# Mutating a nanobody against a DUF2004 domain-containing protein

The target is a DUF2004 domain-containing protein from Bacteroidota.

Target sequence: MHAKIRIIKKELAEDNLSVLFDIGIIEKTMPAEFSLEEPGLSIENYNALLQKGEETLEILYYKNEIERIKEEISIEITESAYEGDFRTEEYANLVKDLFVSGFHFFEEDIIIVFMAPEIFSNNTINVQLDYLLEIQDLSIEWWS

Starting nanobody (numbered sequentially along the chain): EVQLVESGGGLVQAGGSLRLSCVASGITIDGYSMAWYRQPPGNERDWVATIWGDITLYADSVKGRFTVSRDNAKNTLYLQMNSLEPEDTATYYCWDNYYGIWGQGTLVTVSS

The two are predicted to dock like this:
């Protein structure tokens, strides 16, 4: 009875649905926010988006698409920082340091919130993907 | 080295209040998903509350009575516990989703 992806809690807010997932393969809980173009009046209004979210998490973690995404963003960040010079060690360190702090699921896209605390202390790396898990945009938000 | 250190536990009468603290060192808690868990005597560890950005989530048994918060300047996670019941008696632990580490715990005993 070890479900791959379990919902621990759903809580309806005025504009969205907050969810805590248990992701068995990584032995971590994972917070997520689900947003419809028109805010739902009940949790049931989010059922279709929740199904998309659960399917996405299964693909990311049980079909290992999360590692491809980490590699892809690590290439983009490393190439930008080093202007195309050798970057094998920096790339590898970034892939290793990246972790997901949470998710935002929208009807047409997903934002994965990454952090890399050893390399980019005090920031988040927000990655926008479509539901085919193709990266559409990447931004880094800095603190202090 | 990363450490999470809980404090603020103690003995309190039913209906009373306590505030638990979790001081983090070796990591900056801002941006992380942080949680409180509790382990009643002789039972398994149960989820209590999670904070991530502006999102807070609570187990049904504590919603309306407990509030999770953080002070990023002090690198400290809090759990304000009001209207305590004997069923809240447990060792309370904080947890972070980056390292997946636990603090040592702080005991809360609620007498009737």
């Amino acid at each position: 009875m070890h479900a791959k992806i379990r919902i621990i809690k759903k809580e309806l807010a005025e504009d969205n649905l907050s969810v805590l997932f248990d992701i068995g393969i990584i032995e971590k809980t994972m917070p997520a926010e689900f947003s419809l173009e028109e805010p739902g009046l009940s949790i049931e209004n989010y059922n279709a988006l929740l199904q998309k979210g659960e399917e996405t998490l299964e693909i990311l973690y049980y079909k290992n698409e999360i590692e491809r995404i980490k590699e892809e963003i690590s290439i983009e960040i490393t190439e930008s920082a080093y202007e195309g010079d050798f970057r094998t060690e920096e790339y590898a360190n970034l892939v290793k340091d990246l972790f997901v702090s949470g998710f935002h699921f929208f009807e047409e896209d997903i934002i994965i919130v990454f952090m890399a605390p050893e390399i980019f202390s005090n920031n988040t790396i927000n990655v926008q993907l479509d539901y085919l898990l193709e990266i559409q945009d990447l931004s880094i938000e800095w603190w202090s | 080295e990363v450490q999470l250190v809980e404090s603020g536990g103690g003995l309190v009468q039913a209906g009373g209040s306590l505030r638990l603290s979790c001081v983090a060192s070796g990591i900056t808690i801002d941006g992380y998903s942080m949680a409180w868990y509790r382990q009643p005597p002789g039972n398994e560890r149960d989820w209590v509350a999670t904070i991530w950005g502006d999102i807070t989530l609570y187990a049904d048994s504590v919603k309306g009575r407990f509030t999770v918060s953080r002070d990023n300047a002090k690198n400290t996670l809090y759990l304000q516990m009001n209207s305590l019941e004997p069923e809240d008696t447990a060792t309370y632990y904080c947890w972070d989703n980056y390292y997946g580490i636990w603090g040592q715990g702080t005991l809360v005993t609620v007498s009737s």

All structures, and every verdict on how a mutation affects binding, come from computation rather than measurement.

## CDR2, CDR3 and the target's strands

The first variant, Trp52Tyr + Tyr58Phe + Tyr99Phe, is predicted to be strongly damaging. The binder's Trp52 in CDR2 lies against target Pro31, Ser101, Gly102, Phe103, His104 and Val113, and hydrogen-bonds to Ser101. Tyrosine loses that bonding and no longer reaches Phe103, His104 or Val113. Binder position 58 keeps its backbone bond to target Lys9, while position 99 gives up only a glancing contact. The smaller ring at 52 is the likeliest cause, though it is not isolated here.

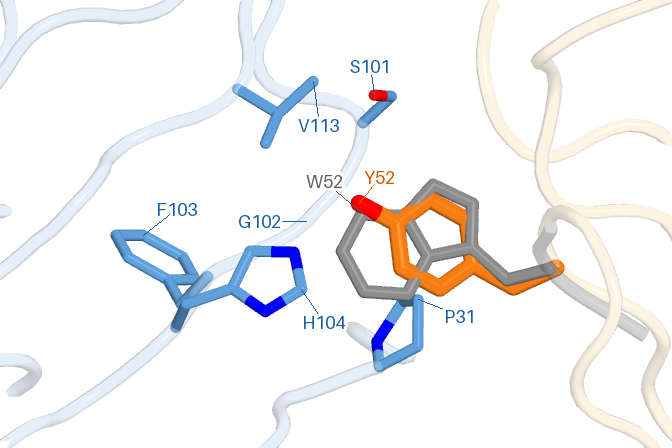
Trp52Tyr near target Pro31, Ser101 and His104, with the old side chain gray, the new one orange and target residues blue. Only one of the repeated predictions is pictured each time, with dashes for its possible hydrogen bonds; the text counts only contacts that most of the models share.

Ser33Arg + Leu57Ile + Ala59Val is computed to be highly unfavorable, and no reliable binding pose emerges. In the parent sequence, Ser33 sits against target Pro31, Leu57 covers target Lys9, Glu11 and Ser18 to Leu20, and Ala59 grazes Lys9. A bulky arginine or a differently branched isoleucine could spoil the fit, but the mutations cannot be separated.

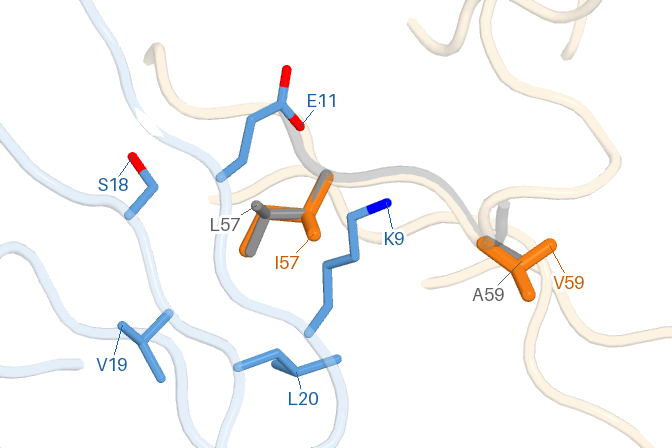
Leu57Ile and Ala59Val, overlaid on the parent's pose, near target Lys9, Glu11 and Leu20.

In CDR3, Trp95Asn + Asn97Ile + Tyr99Arg is predicted to be damaging. The binder loses Trp95's packing against target Lys28, along with Asn97's hydrogen bonds to Lys28 and the Ser101 backbone. Arg99 finds no stable partner, and the unchanged binder Tyr98 lets go of target Asp97 and Pro117, suggesting that the loop as a whole is less well seated. The starting nanobody remains the parent sequence.

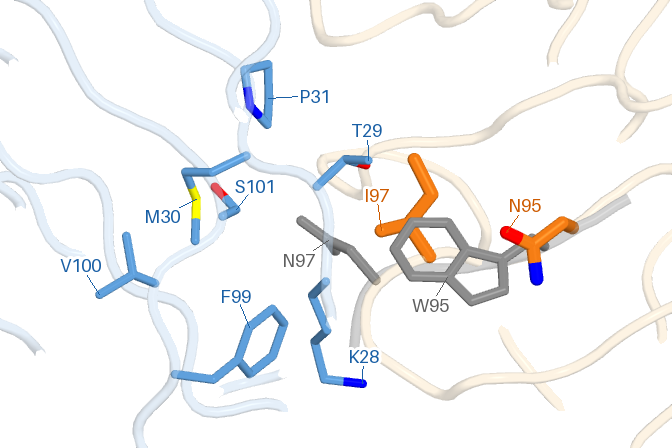
Asn97Ile and Trp95Asn near target Lys28, Thr29 and Ser101.

## CDR1 beside target Met115 and Pro31

Tyr32Ala is computed to be favorable and becomes the parent sequence. The binder's tyrosine rests on target Phe99 and Met115, whereas alanine only brushes Met115. Meanwhile, binder Asn97 gains a hydrogen bond to the backbone of target Thr29. Removing the ring may let the neighboring CDR3 settle more comfortably: a residue can touch the target without being the best choice for its position.

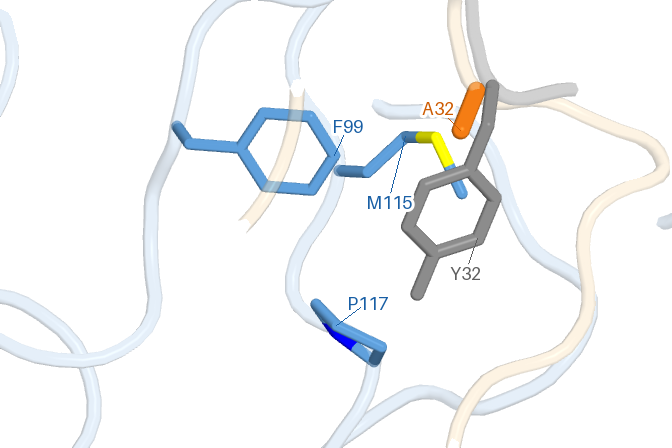
Tyr32Ala near target Phe99, Met115 and Pro117.

Next door, Ser33Val is predicted to be damaging and is dropped. Valine keeps the contact with target Pro31 and adds one with Ser101, so the contacts alone do not explain the result. This spot may simply suit a small, polar side chain.

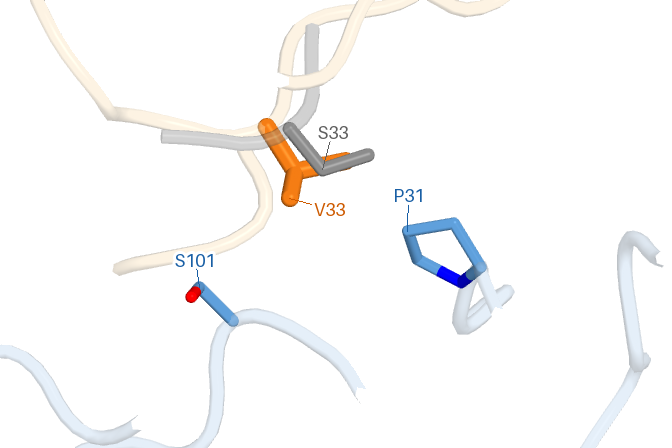
Ser33Val beside target Pro31 and Ser101.

## Aromatic side chains in CDR2 and CDR3

Tyr58His is predicted to be tolerated, with no clear gain, so the parent sequence keeps tyrosine. This binder position hydrogen-bonds to target Lys9 through its own backbone, which histidine does equally well. The identity of the ring appears to matter little.

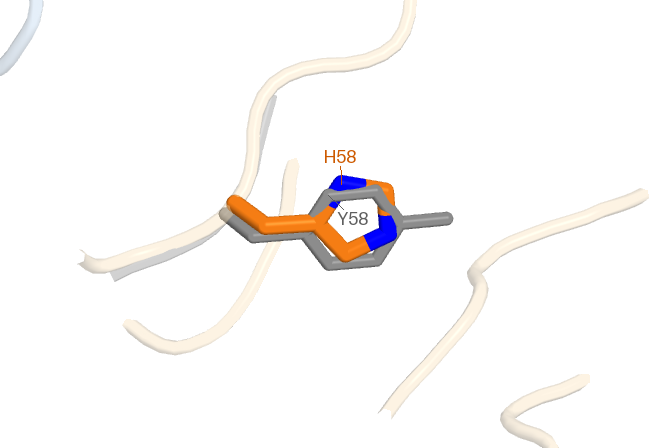
Tyr58His, with no target residue close enough to be drawn.

On its own, Trp52Asn is computed to be severely unfavorable, leaving the nanobody without a dependable pose. Asparagine can form hydrogen bonds, but it probably cannot replace the broad, flat indole that spans target Pro31, Ser101 to His104 and Val113.

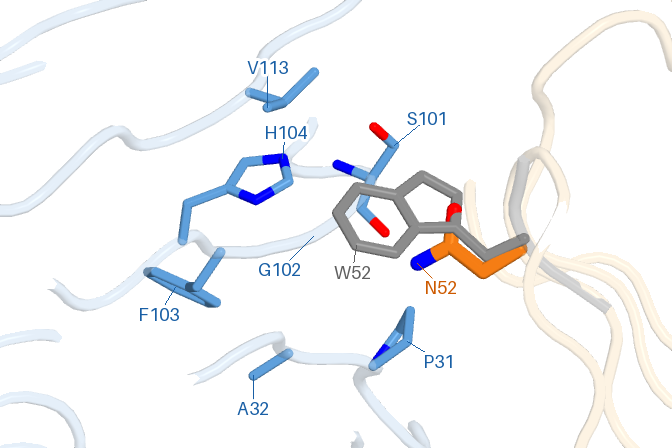
Trp52Asn, overlaid on the parent's pose, near target Pro31, Ser101 and Phe103.

Tyr98Ser is computed to be roughly neutral and is not adopted. Serine preserves the binder's backbone bond to target Lys28 and its contact with target Phe99, but loses the hydrogen bond to Asp97 and the packing on Pro117. Binder Tyr99 trades its bond to target Glu118 for contact with Pro117, and binder Ile27 now reaches target Phe99. These neighbors may be compensating for the missing ring.

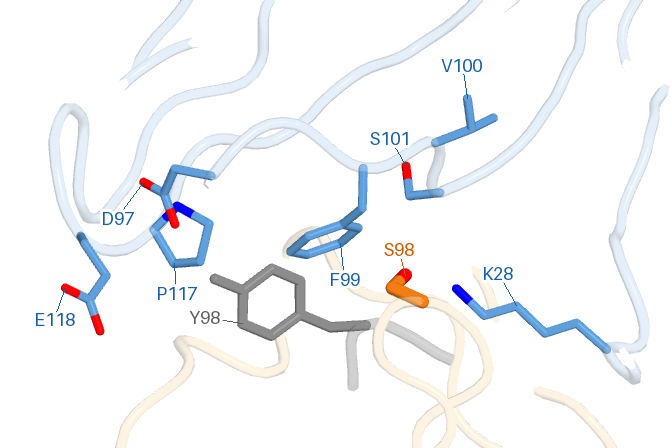
Tyr98Ser near target Lys28, Asp97, Phe99 and Pro117.

## Around target Asn122, Pro117 and Ser101

The combination Thr28Asn + Asp54Thr + Tyr98Thr is predicted to be advantageous, and all three mutations enter the parent sequence. Where binder Thr28 only skims target Asn122, asparagine hydrogen-bonds to it and lies against Trp143. Binder position 54 has no lasting contact before or after. Thr98 keeps the backbone bond to target Lys28 and the packing on Phe99 and Pro117, but not the bond to Asp97.

Elsewhere on the binder, Ala32 settles against target Met115, Tyr37 hydrogen-bonds to target Thr29 and Trp95 packs against that same threonine, while Tyr99 loses its bond to target Glu118. The longer reach of the amide at 28 plausibly helps, but the credit belongs to the combination.

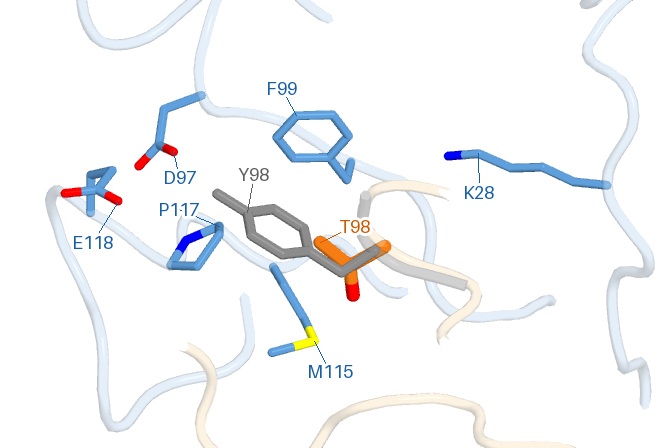
Tyr98Thr near target Lys28, Asp97, Phe99 and Pro117.

Trp52Gln is computed to be highly unfavorable, with no convincing pose. Glutamine is longer than asparagine, yet still has no ring to lay across target Pro31 and the Ser101 strand. Together with the tyrosine and asparagine variants, this suggests that the site needs tryptophan's full surface.

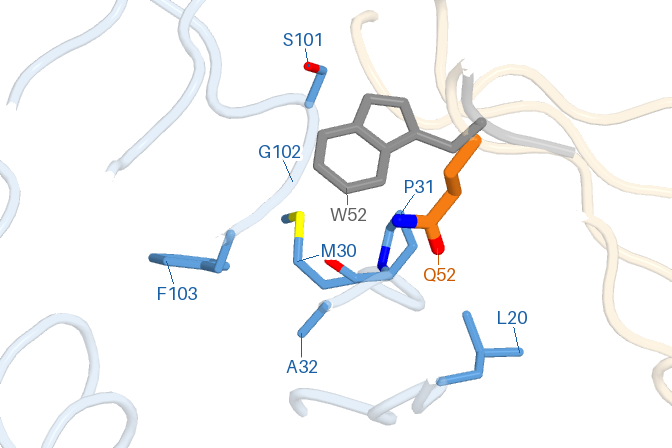
Trp52Gln, overlaid on the parent's pose, near target Pro31, Ser101 and Phe103.

For Asn28Thr + Asn97Ser + Tyr99His, the prediction is strongly damaging. Binder Thr28 touches target Asn122 but loses the hydrogen bond and the Trp143 contact. Binder Ser97 only grazes target Lys28 and Thr29, both of which asparagine hydrogen-bonds to. The binder's Ala32 and Trp95 also slip off target Met115 and Thr29, respectively. Since His99 keeps tyrosine's contacts with target Phe99 and Pro117, the lost asparagines are the more likely explanation.

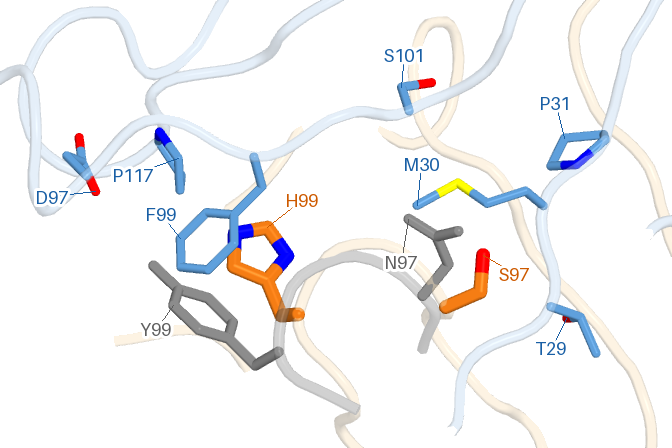
Tyr99His and Asn97Ser near target Thr29, Phe99 and Pro117.

## The target's Leu20 and Lys28 surfaces

Leu57Asp is predicted to be severely damaging, and no trustworthy pose remains. The binder's leucine covers target Ser18, Val19 and Leu20 and lies alongside Lys9 and Glu11. Although aspartate might seem a good partner for Lys9, it would put a negative charge near Glu11 and against a largely nonpolar patch, where shedding water is probably too costly.

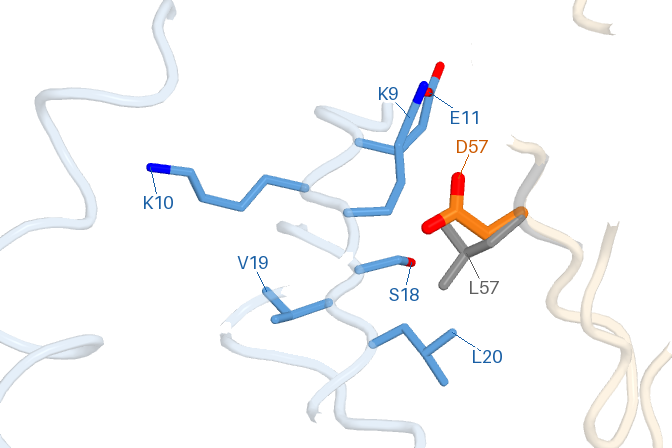
Leu57Asp, overlaid on the parent's pose, near target Lys9, Glu11, Val19 and Leu20.

Asn28Leu + Trp95Tyr + Thr98Val is computed to be unfavorable. Binder Leu28 still touches target Asn122 and Trp143, but its side chain cannot hydrogen-bond. Tyr95 hardly reaches target Lys28, and both it and binder Tyr37 lose their hold on Thr29. Val98 exchanges target Pro117 for Ser101 and Met115. New hydrogen bonds, from the binder's Ser33 backbone to target Ser101 and from binder Tyr99 to target Asp97, apparently do not repay these losses.

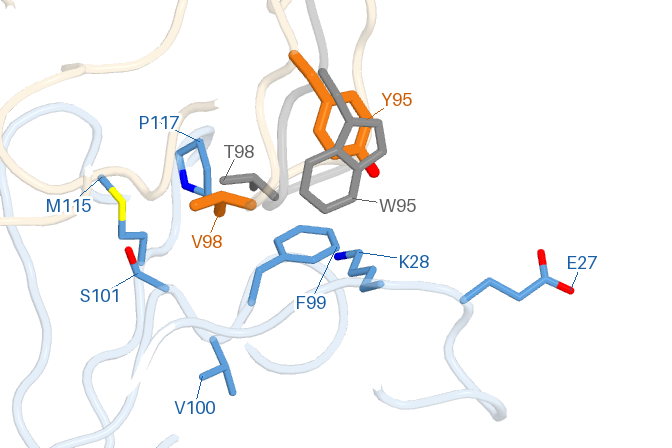
Thr98Val and Trp95Tyr near target Lys28, Phe99, Ser101 and Met115.

Asn28Thr + Thr98Ser + Tyr99Phe is predicted to be damaging. Binder Thr28 makes only faint contact with target Met115 and Asn122, Ser98 loses target Pro117, and the new phenylalanine keeps Pro117 but leaves the target's Phe99. Binder Ala32 also comes away from Met115. Serine at 98 was tolerated in an earlier background, which casts some suspicion on the other mutations, although neither is tested alone.

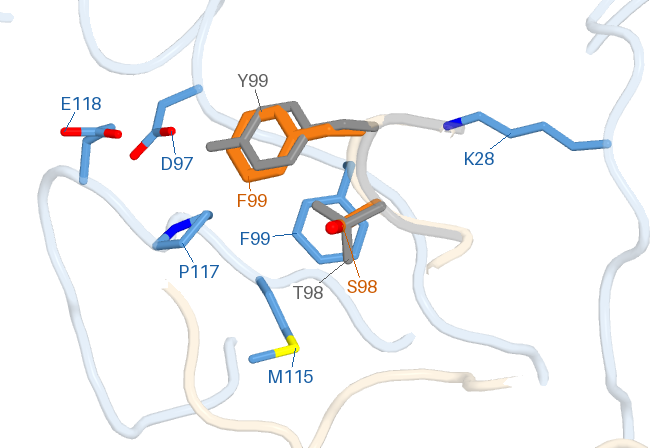
Thr98Ser and Tyr99Phe near target Lys28, Phe99 and Pro117.

Trp95Arg + Asn97Tyr + Thr98Val is computed to be very unfavorable. Binder Arg95 merely brushes target Glu27, in place of tryptophan's packing on Lys28 and Thr29. Tyr97 hydrogen-bonds to target Thr29 but loses the backbone bond to Lys28, while binder Tyr37 loses its bond to Thr29. Val98 swaps target Pro117 for Ser101. As in the other variants that replace Trp95 or Asn97, a looser grip on target Lys28 is a plausible cause.

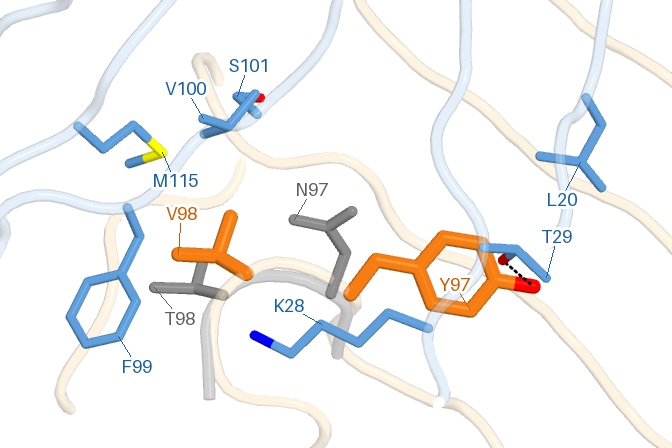
Thr98Val and Asn97Tyr near target Lys28, Thr29 and Phe99.

## The whole interface

The best design carries Thr28Asn + Tyr32Ala + Asp54Thr + Tyr98Thr. It is predicted to bind far better than the starting nanobody, and its interface is modelled with confidence.

Final sequence: EVQLVESGGGLVQAGGSLRLSCVASGINIDGASMAWYRQPPGNERDWVATIWGTITLYADSVKGRFTVSRDNAKNTLYLQMNSLEPEDTATYYCWDNTYGIWGQGTLVTVSS

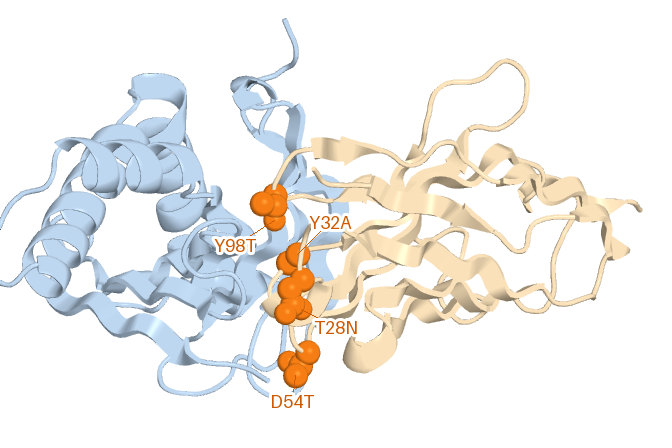
The final complex, with the target pale blue, the binder pale orange and the side chains that differ from the start as orange spheres.

The predictions favor two nonpolar anchors in the binder's CDR2: tryptophan at 52, across target Pro31 and the Ser101 strand, and leucine at 57, over target Ser18 to Leu20. The framework supports them, with Trp47 against target Ile8, Lys9 and Leu20, and salt bridges from Asp60 and Lys63 to target Lys9 and Glu11, though these residues were never varied.

In CDR3, the predictions favor tryptophan at 95 and asparagine at 97, holding target Lys28 and Thr29. Position 98 needs no ring, and threonine there sits with binder Tyr99 against target Phe99 and Pro117. In CDR1, they favor small side chains at 32 and 33, and an asparagine at 28 that can hydrogen-bond to target Asn122. The preferences at 28, 95, 97 and 99 rest on combined mutations and are less certain. Position 58 binds through its backbone and accepts histidine as well as tyrosine.

The changes to avoid, by these predictions, are a smaller side chain at 52, an acid at 57, added bulk at 32 or 33, and anything that loosens CDR3 from target Lys28 and Thr29.